# Nanobody edits against a bacterial AtuA-like protein

The target is a bacterial AtuA-like ferredoxin-fold domain-containing protein.

Target sequence: MTTHSVSLHRIAMTRSGDKGDIANIGVVAFSADLYVLLKERLTPARVKQYFKNMVRGDIVIHPMDNIHALQIVMSRALDGGATRTLRFDQTGKSMSVLIQSLEIPFGDNEMALVPPRPPFELAE

Starting nanobody, numbered sequentially along the chain: QVQLVESGGALVQPGGSLRLSCAASGFTYSKTWDRWYRQAPGKEREWVAGINSLFNNTSYEDSVKGRFTISRDDARNTVYLQMNSLKPEDTAVYYCAKRPSGRSLDPIDYWGQGTQVTVSS

The predicted pose of the binder on its target:
Amino acid sequence: MTTHSVSLHRIAMTRSGDKGDIANIGVVAFSADLYVLLKERLTPARVKQYFKNMVRGDIVIHPMDNIHALQIVMSRALDGGATRTLRFDQTGKSMSVLIQSLEIPFGDNEMALVPPRPPFELAE
Amino acid sequence: QVQLVESGGALVQPGGSLRLSCAASGFTYSKTWDRWYRQAPGKEREWVAGINSLFNNTSYEDSVKGRFTISRDDARNTVYLQMNSLKPEDTAVYYCAKRPSGRSLDPIDYWGQGTQVTVSS
């Protein structure tokens, strides 16, 4: 069984906001099956590993089963001092864009769940 | 009540072909993630192929790529597995599995009872 790494943007939409040094990212899966998989594999540990020092506090993930969404709440996010360029992008939007490249493991048997890329994959 | 019935299993010589069917009844979802599994004697059940009607994607286990084709007939509520160039190692009981895809909040797999495929000279 071969394992694939699938970037989050292929399987979910992300939206975010922040208030102070708390960041919120909504992850809305493109299907119920993808939501079940994300509930299992998009863990606080994986998010912490991805963001490393950008998030110095706790990460809590709240499932919202009825809309196939996970709400990621991160404390002490965006705390980079006055000289960080993230202050110019300090809406949660830059974190929701950054998380789009987070990779989730998929087995061969699960690859049919991943939507095909659009022709040319041009973000058209 | 949901029922899945596999059919088409038979004894066939190496190099032969078979088409398995998985007919569903009592199933109310229009979009499903359908899969075929197989279990040889003394082995664990293994995944063979899958099709997701929400995205029309297919996937195959490496040893069957190019030989097996999964497909759907939505009008008949039936999933097929076309098996070509059959080998003795394809001998197994084949099971279909069906899960509502897309909007379902209750991701329960439904399973058939299986159909026997034997590849022997």

All structures and binding outcomes here are computer predictions, not measurements.

## Round 1: F55Y/S59P

The binder's CDR2 edits F55Y/S59P rank lower than the starting design, which remains the baseline. F55 rests against target P115 and P116, while S59 only grazes target D108 and A112. The variant cannot be placed reliably on the target, so its contacts are unknown, and neither edit can be blamed alone.

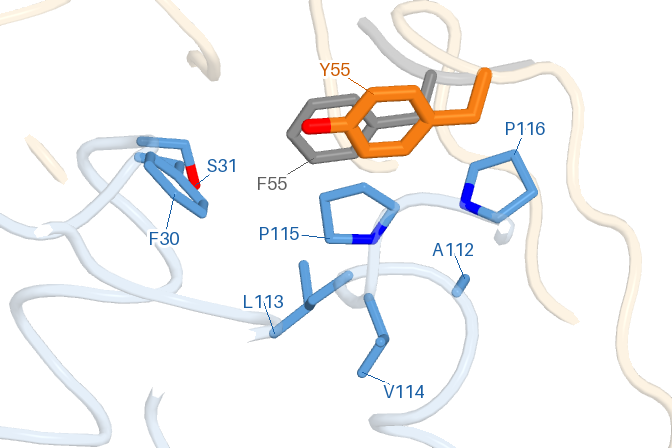
F55Y, with the old side chain in gray, the new one in orange, and target F30, S31 and A112 to P116 in blue. Throughout, dashed lines are the polar contacts of just the one model drawn; the text counts only contacts that most of the models share.

## Round 2: W33Y

W33Y, in CDR1, is predicted to be harmful. The binder's W33 lies against E110 and L113 on a target helix. Tyrosine's smaller ring may cover that surface less well, though the variant's placement is too uncertain to show this.

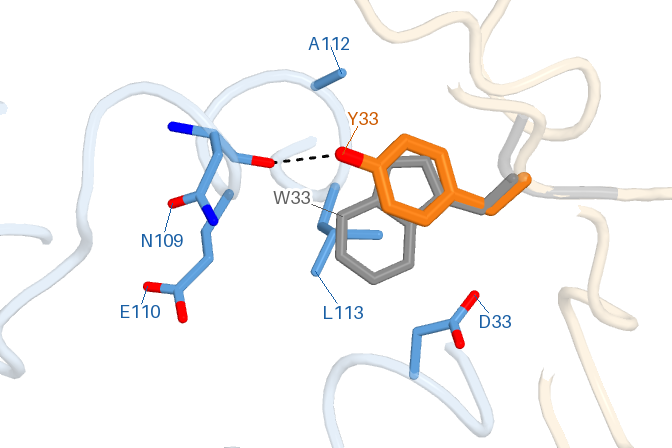
W33Y beside target D33, N109, E110, A112 and L113.

## Round 3: S101H

With S101H in CDR3, the design comes out behind in the prediction. The binder's S101 hydrogen-bonds to target D33. No dependable structure emerges for the variant, but a bulky imidazole plausibly cannot reproduce the geometry of the short hydroxyl side chain.

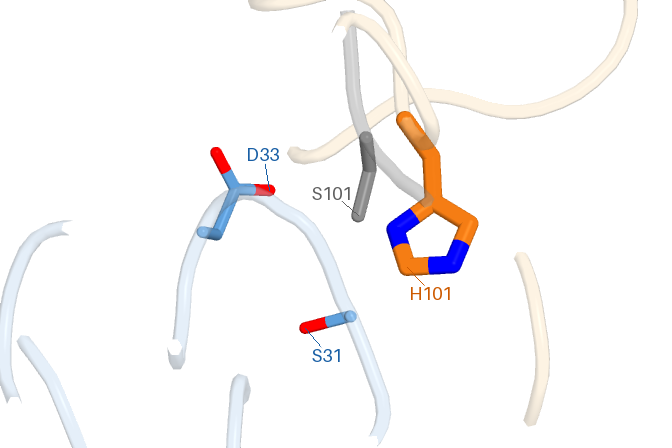
S101H with target S31 and D33.

## Round 4: F55L

Predicted affinity is lower with F55L. Aromatic faces pair well with proline rings, so leucine may be a poor substitute against target P115 and P116 despite being hydrophobic. Its own contacts cannot be assigned with confidence.

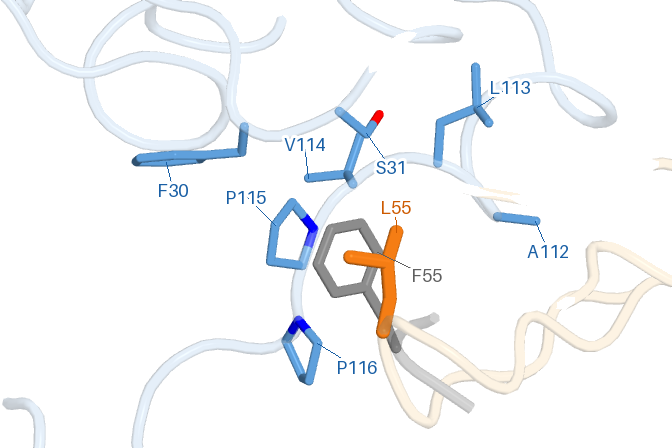
F55L near target F30, S31, P115 and P116.

## Round 5: W33R/N57L

W33R/N57L ranks lower than the baseline. One edit swaps the ring lying on target E110 and L113 for a flexible, charged chain. The other removes a CDR2 amide that contacts target A112 and P116 and hydrogen-bonds to the V114 backbone. Either could matter, and how the variant sits is unresolved.

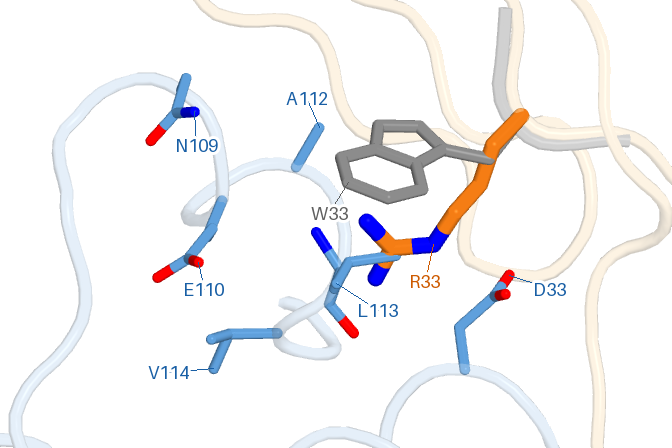
W33R laid onto the earlier design's pose, with target residues including E110 and L113.

## Round 6: F55W/S104Q

F55W/S104Q comes out ahead in the prediction and becomes the baseline. W55 keeps the contacts with target P115 and P116, reaches F30 and L113, and hydrogen-bonds to the L113 backbone. In CDR3, Q104 only brushes target A32, as serine does. Elsewhere, binder N52 loses its hydrogen bond to the target's A112 backbone.

The indole, with its broader face and NH donor, is the likelier source of the gain, although neither edit is tested alone.

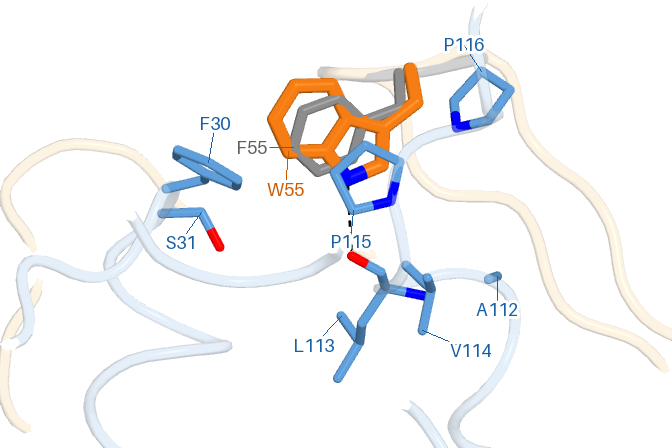
F55W among target F30, L113, P115 and P116.

## Round 7: W33I/G102H

W33I/G102H is predicted to be very harmful. Isoleucine removes the aromatic surface facing target E110 and L113, while histidine adds bulk at a CDR3 glycine that now only skims target A32 and H68. With no trustworthy placement for the variant, the two effects cannot be separated.

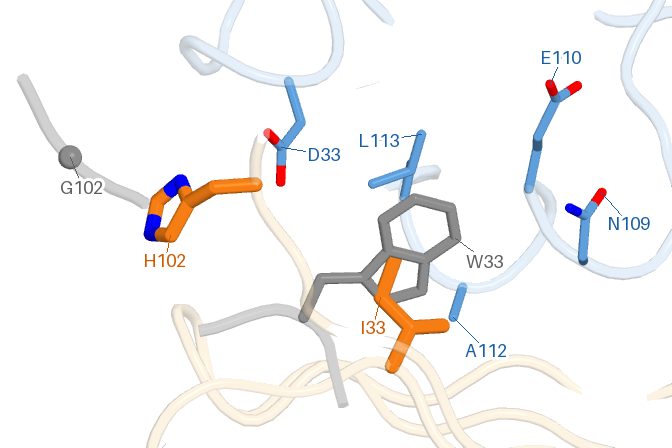
W33I/G102H with target D33, N109, E110, A112 and L113.

## Round 8: W33Y/W55Y

The double edit W33Y/W55Y ranks far lower. It shrinks both the ring on target E110 and L113 and the ring spanning target F30, L113, P115 and P116. The new contacts are uncertain, but the result agrees with the predicted harm from W33Y alone in round 2.

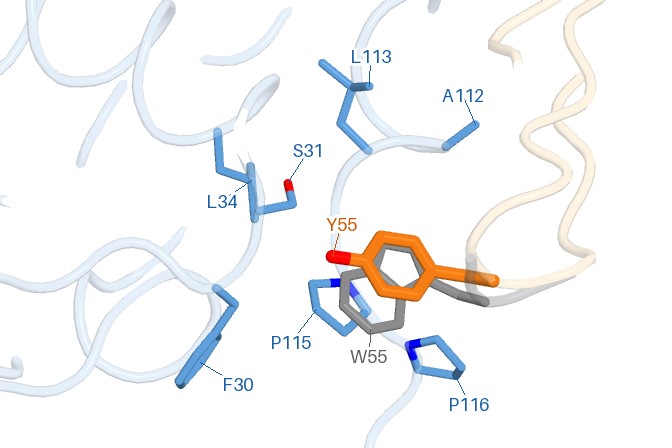
W55Y with target F30, L34, L113, P115 and P116.

## Round 9: W55H/G102Y

W55H/G102Y falls far behind in the prediction. Histidine retains a ring NH but offers much less surface to target F30 and the two prolines. Tyrosine could also crowd or stiffen the binder's loop near target A32. Both ideas are conjecture, since the complex is not modelled reliably.

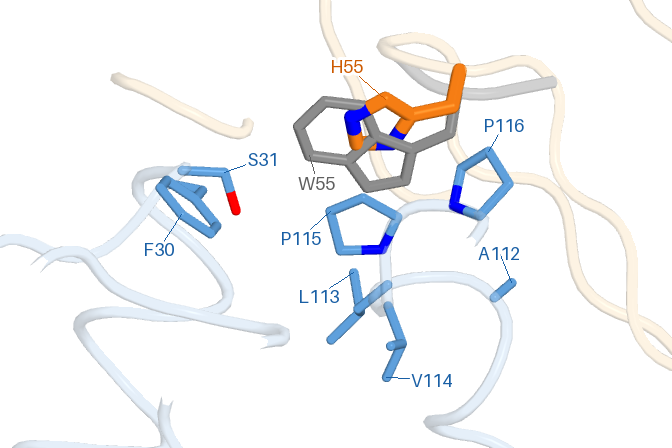
W55H beside target F30, L113, P115 and P116.

## Round 10: W55Y

On its own, W55Y lowers predicted affinity, so the baseline keeps W55. Tyrosine is aromatic and can donate a hydrogen bond, but it probably cannot both cover the same patch and reach the target's L113 backbone as indole does. Its placement remains unclear. The larger drop in round 8 suggests that W33Y adds a cost of its own.

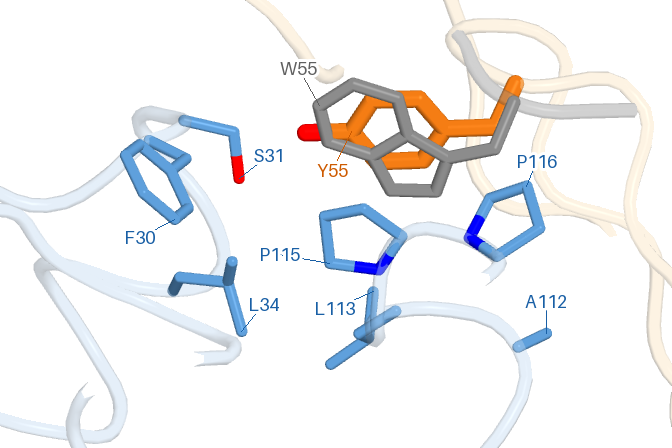
W55Y near target F30, S31, L113, P115 and P116.

## Round 11: N57S/Q104I

N57S/Q104I is predicted to be helpful, and both edits are carried forward. S57 retains the contact with target A112 and the hydrogen bond to the V114 backbone, and adds one to the A112 backbone. Nearby, binder W55 gains contact with target S31 and V114, and binder S59 bonds to the target's D108 backbone. Position 104 merely trades a glancing contact with target A32 for one with V36.

The shorter serine may let CDR2 settle closer, but the paired edits leave the credit open.

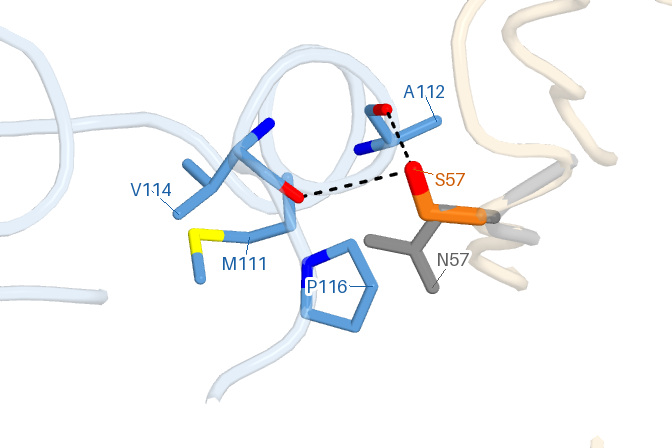
N57S with target M111, A112, V114 and P116.

## Round 12: G102M

G102M is predicted to be harmless, ranking about level with the baseline, and is not kept. Like glycine, methionine makes only marginal contact with target A32, though binder I104 now rests against that residue. Glycine therefore seems dispensable here, at least in this baseline.

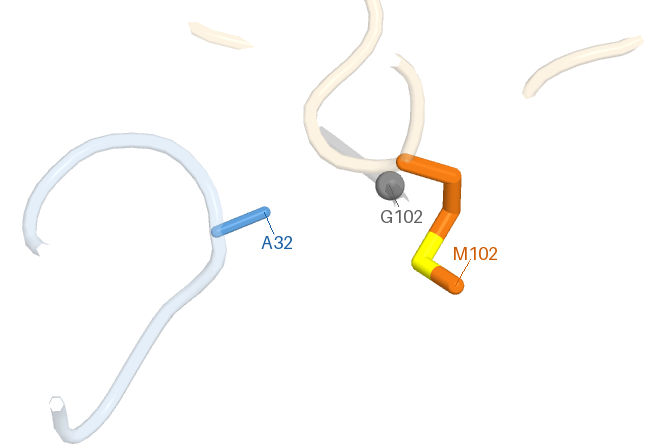
G102M next to target A32.

## Round 13: R99W

Predicted affinity is far lower with the CDR3 edit R99W. The binder's R99 hardly contacts target D33, and the variant has no reliable placement, so contacts do not explain the size of the drop. Arginine might support the loop's shape or complement the nearby negative charge.

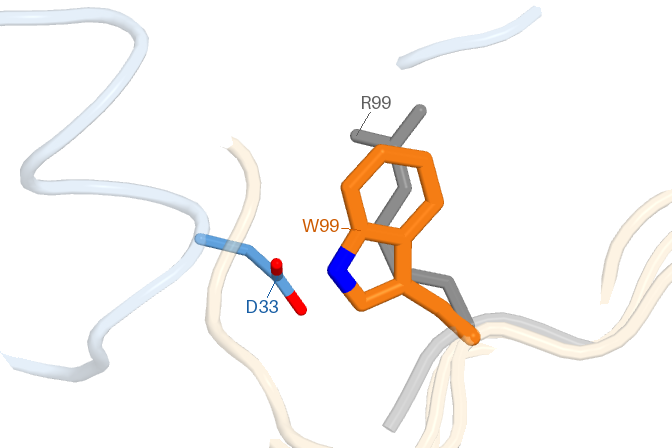
R99W laid onto the earlier design's pose, with target D33.

## Round 14: N52T

N52T, in CDR2, ranks lower. Asparagine contacts target A112 and L113, whereas threonine reaches only A112. Binder W55 also loses target S31, and binder S59 loses its bond to the target's D108 backbone. The shorter, branched side chain appears to unsettle the fit of the whole loop.

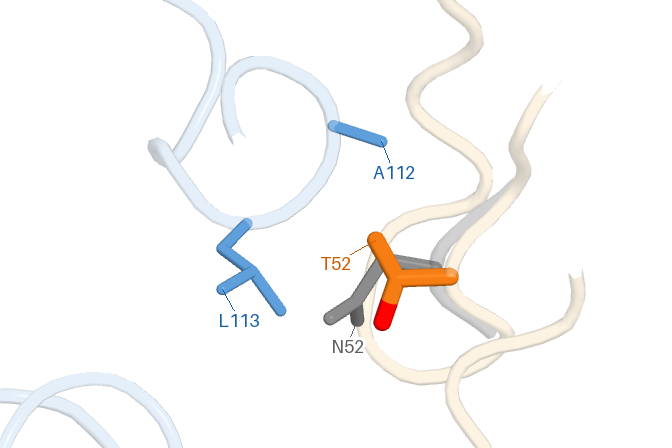
N52T with target A112 and L113.

## Round 15: S59G/I104E

S59G/I104E comes out behind in the prediction. S59 hydrogen-bonds to the target's D108 backbone and sits against M111 and A112, while glycine keeps only a faint contact with A112. E104, like isoleucine, just grazes target V36, and binder W55 loses target V114.

Binder R99 gains a salt bridge with target D33 and binder W47 gains contact with target M1, but these do not compensate. Losing the serine is the more visible cause, though a cost from the added negative charge cannot be excluded.

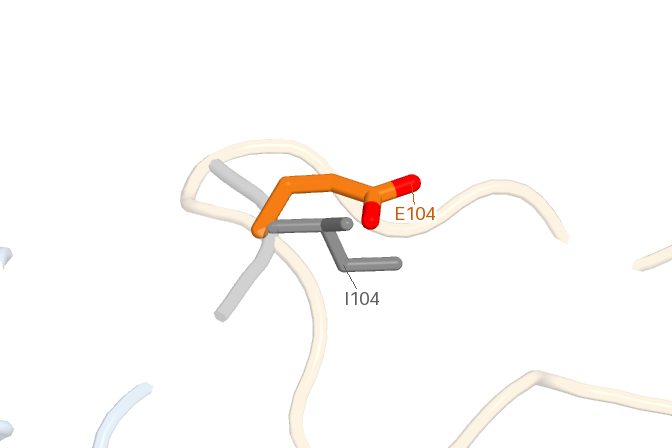
I104E, with no target residue close enough to be drawn.

## Round 16: N52Y

N52Y ranks far higher and becomes the baseline. Y52 keeps the contacts with target A112 and L113 and extends to S31 and D33, lying against both and hydrogen-bonding to them. Its long ring and terminal hydroxyl seem well suited to bridging these two stretches of the target, which neither asparagine nor threonine does. That apparently outweighs two losses at target V114: the contact from binder W55 and the backbone hydrogen bond from binder S57.

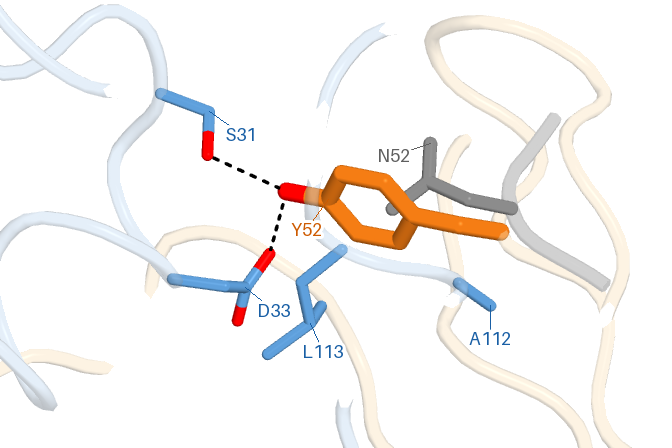
N52Y among target S31, D33, A112 and L113.

## The design with N52Y/F55W/N57S/S104I

The best design overall carries N52Y/F55W/N57S/S104I. It ranks far higher than the start, and its interface is predicted with moderate confidence.

Final sequence: QVQLVESGGALVQPGGSLRLSCAASGFTYSKTWDRWYRQAPGKEREWVAGIYSLWNSTSYEDSVKGRFTISRDDARNTVYLQMNSLKPEDTAVYYCAKRPSGRILDPIDYWGQGTQVTVSS

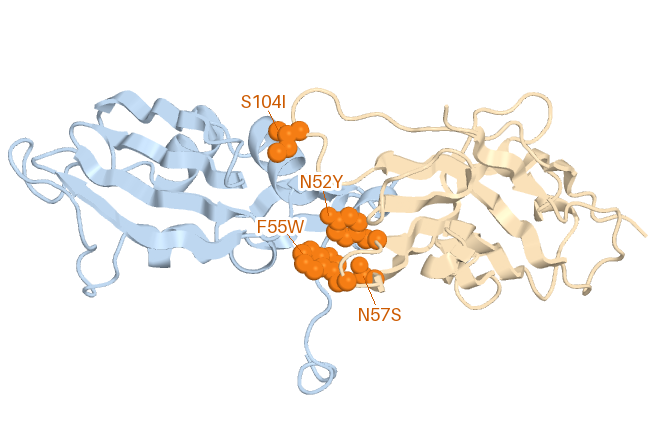
The final complex, with the target in pale blue, the binder in pale orange and the side chains that differ from the start as orange spheres.

## What the predictions favor

The predictions favor large aromatic binder residues around target L113. Tyrosine at 52, the clearest single gain, links target A112 and L113 to S31 and D33. Tryptophan at 55 covers target F30, S31, P115 and P116 while bonding to the L113 backbone, and tryptophan at 33 covers target E110 and L113. The binder's framework W47, never edited, lies against target D108 and N109.

Small hydroxyl side chains appear to suit the surrounding sites: binder S57 at the target's A112 backbone, S59 against target M111 and A112, and S101 at target D33. Binder I104 ends up against target Y35, V36, D65 and H68, which suggests a hydrophobic side chain fits there, although its contribution is never isolated. Binder D62 remains near the like-charged target D108, a possible repulsion that is untested.

On the binder, the predictions argue against smaller replacements for W33 or W55, threonine at 52, histidine at 101 and especially tryptophan at 99. Glycine or proline at 59, leucine at 57, glutamate at 104 and aromatic rings at 102 rank lower only in paired edits, so the case against them is weaker.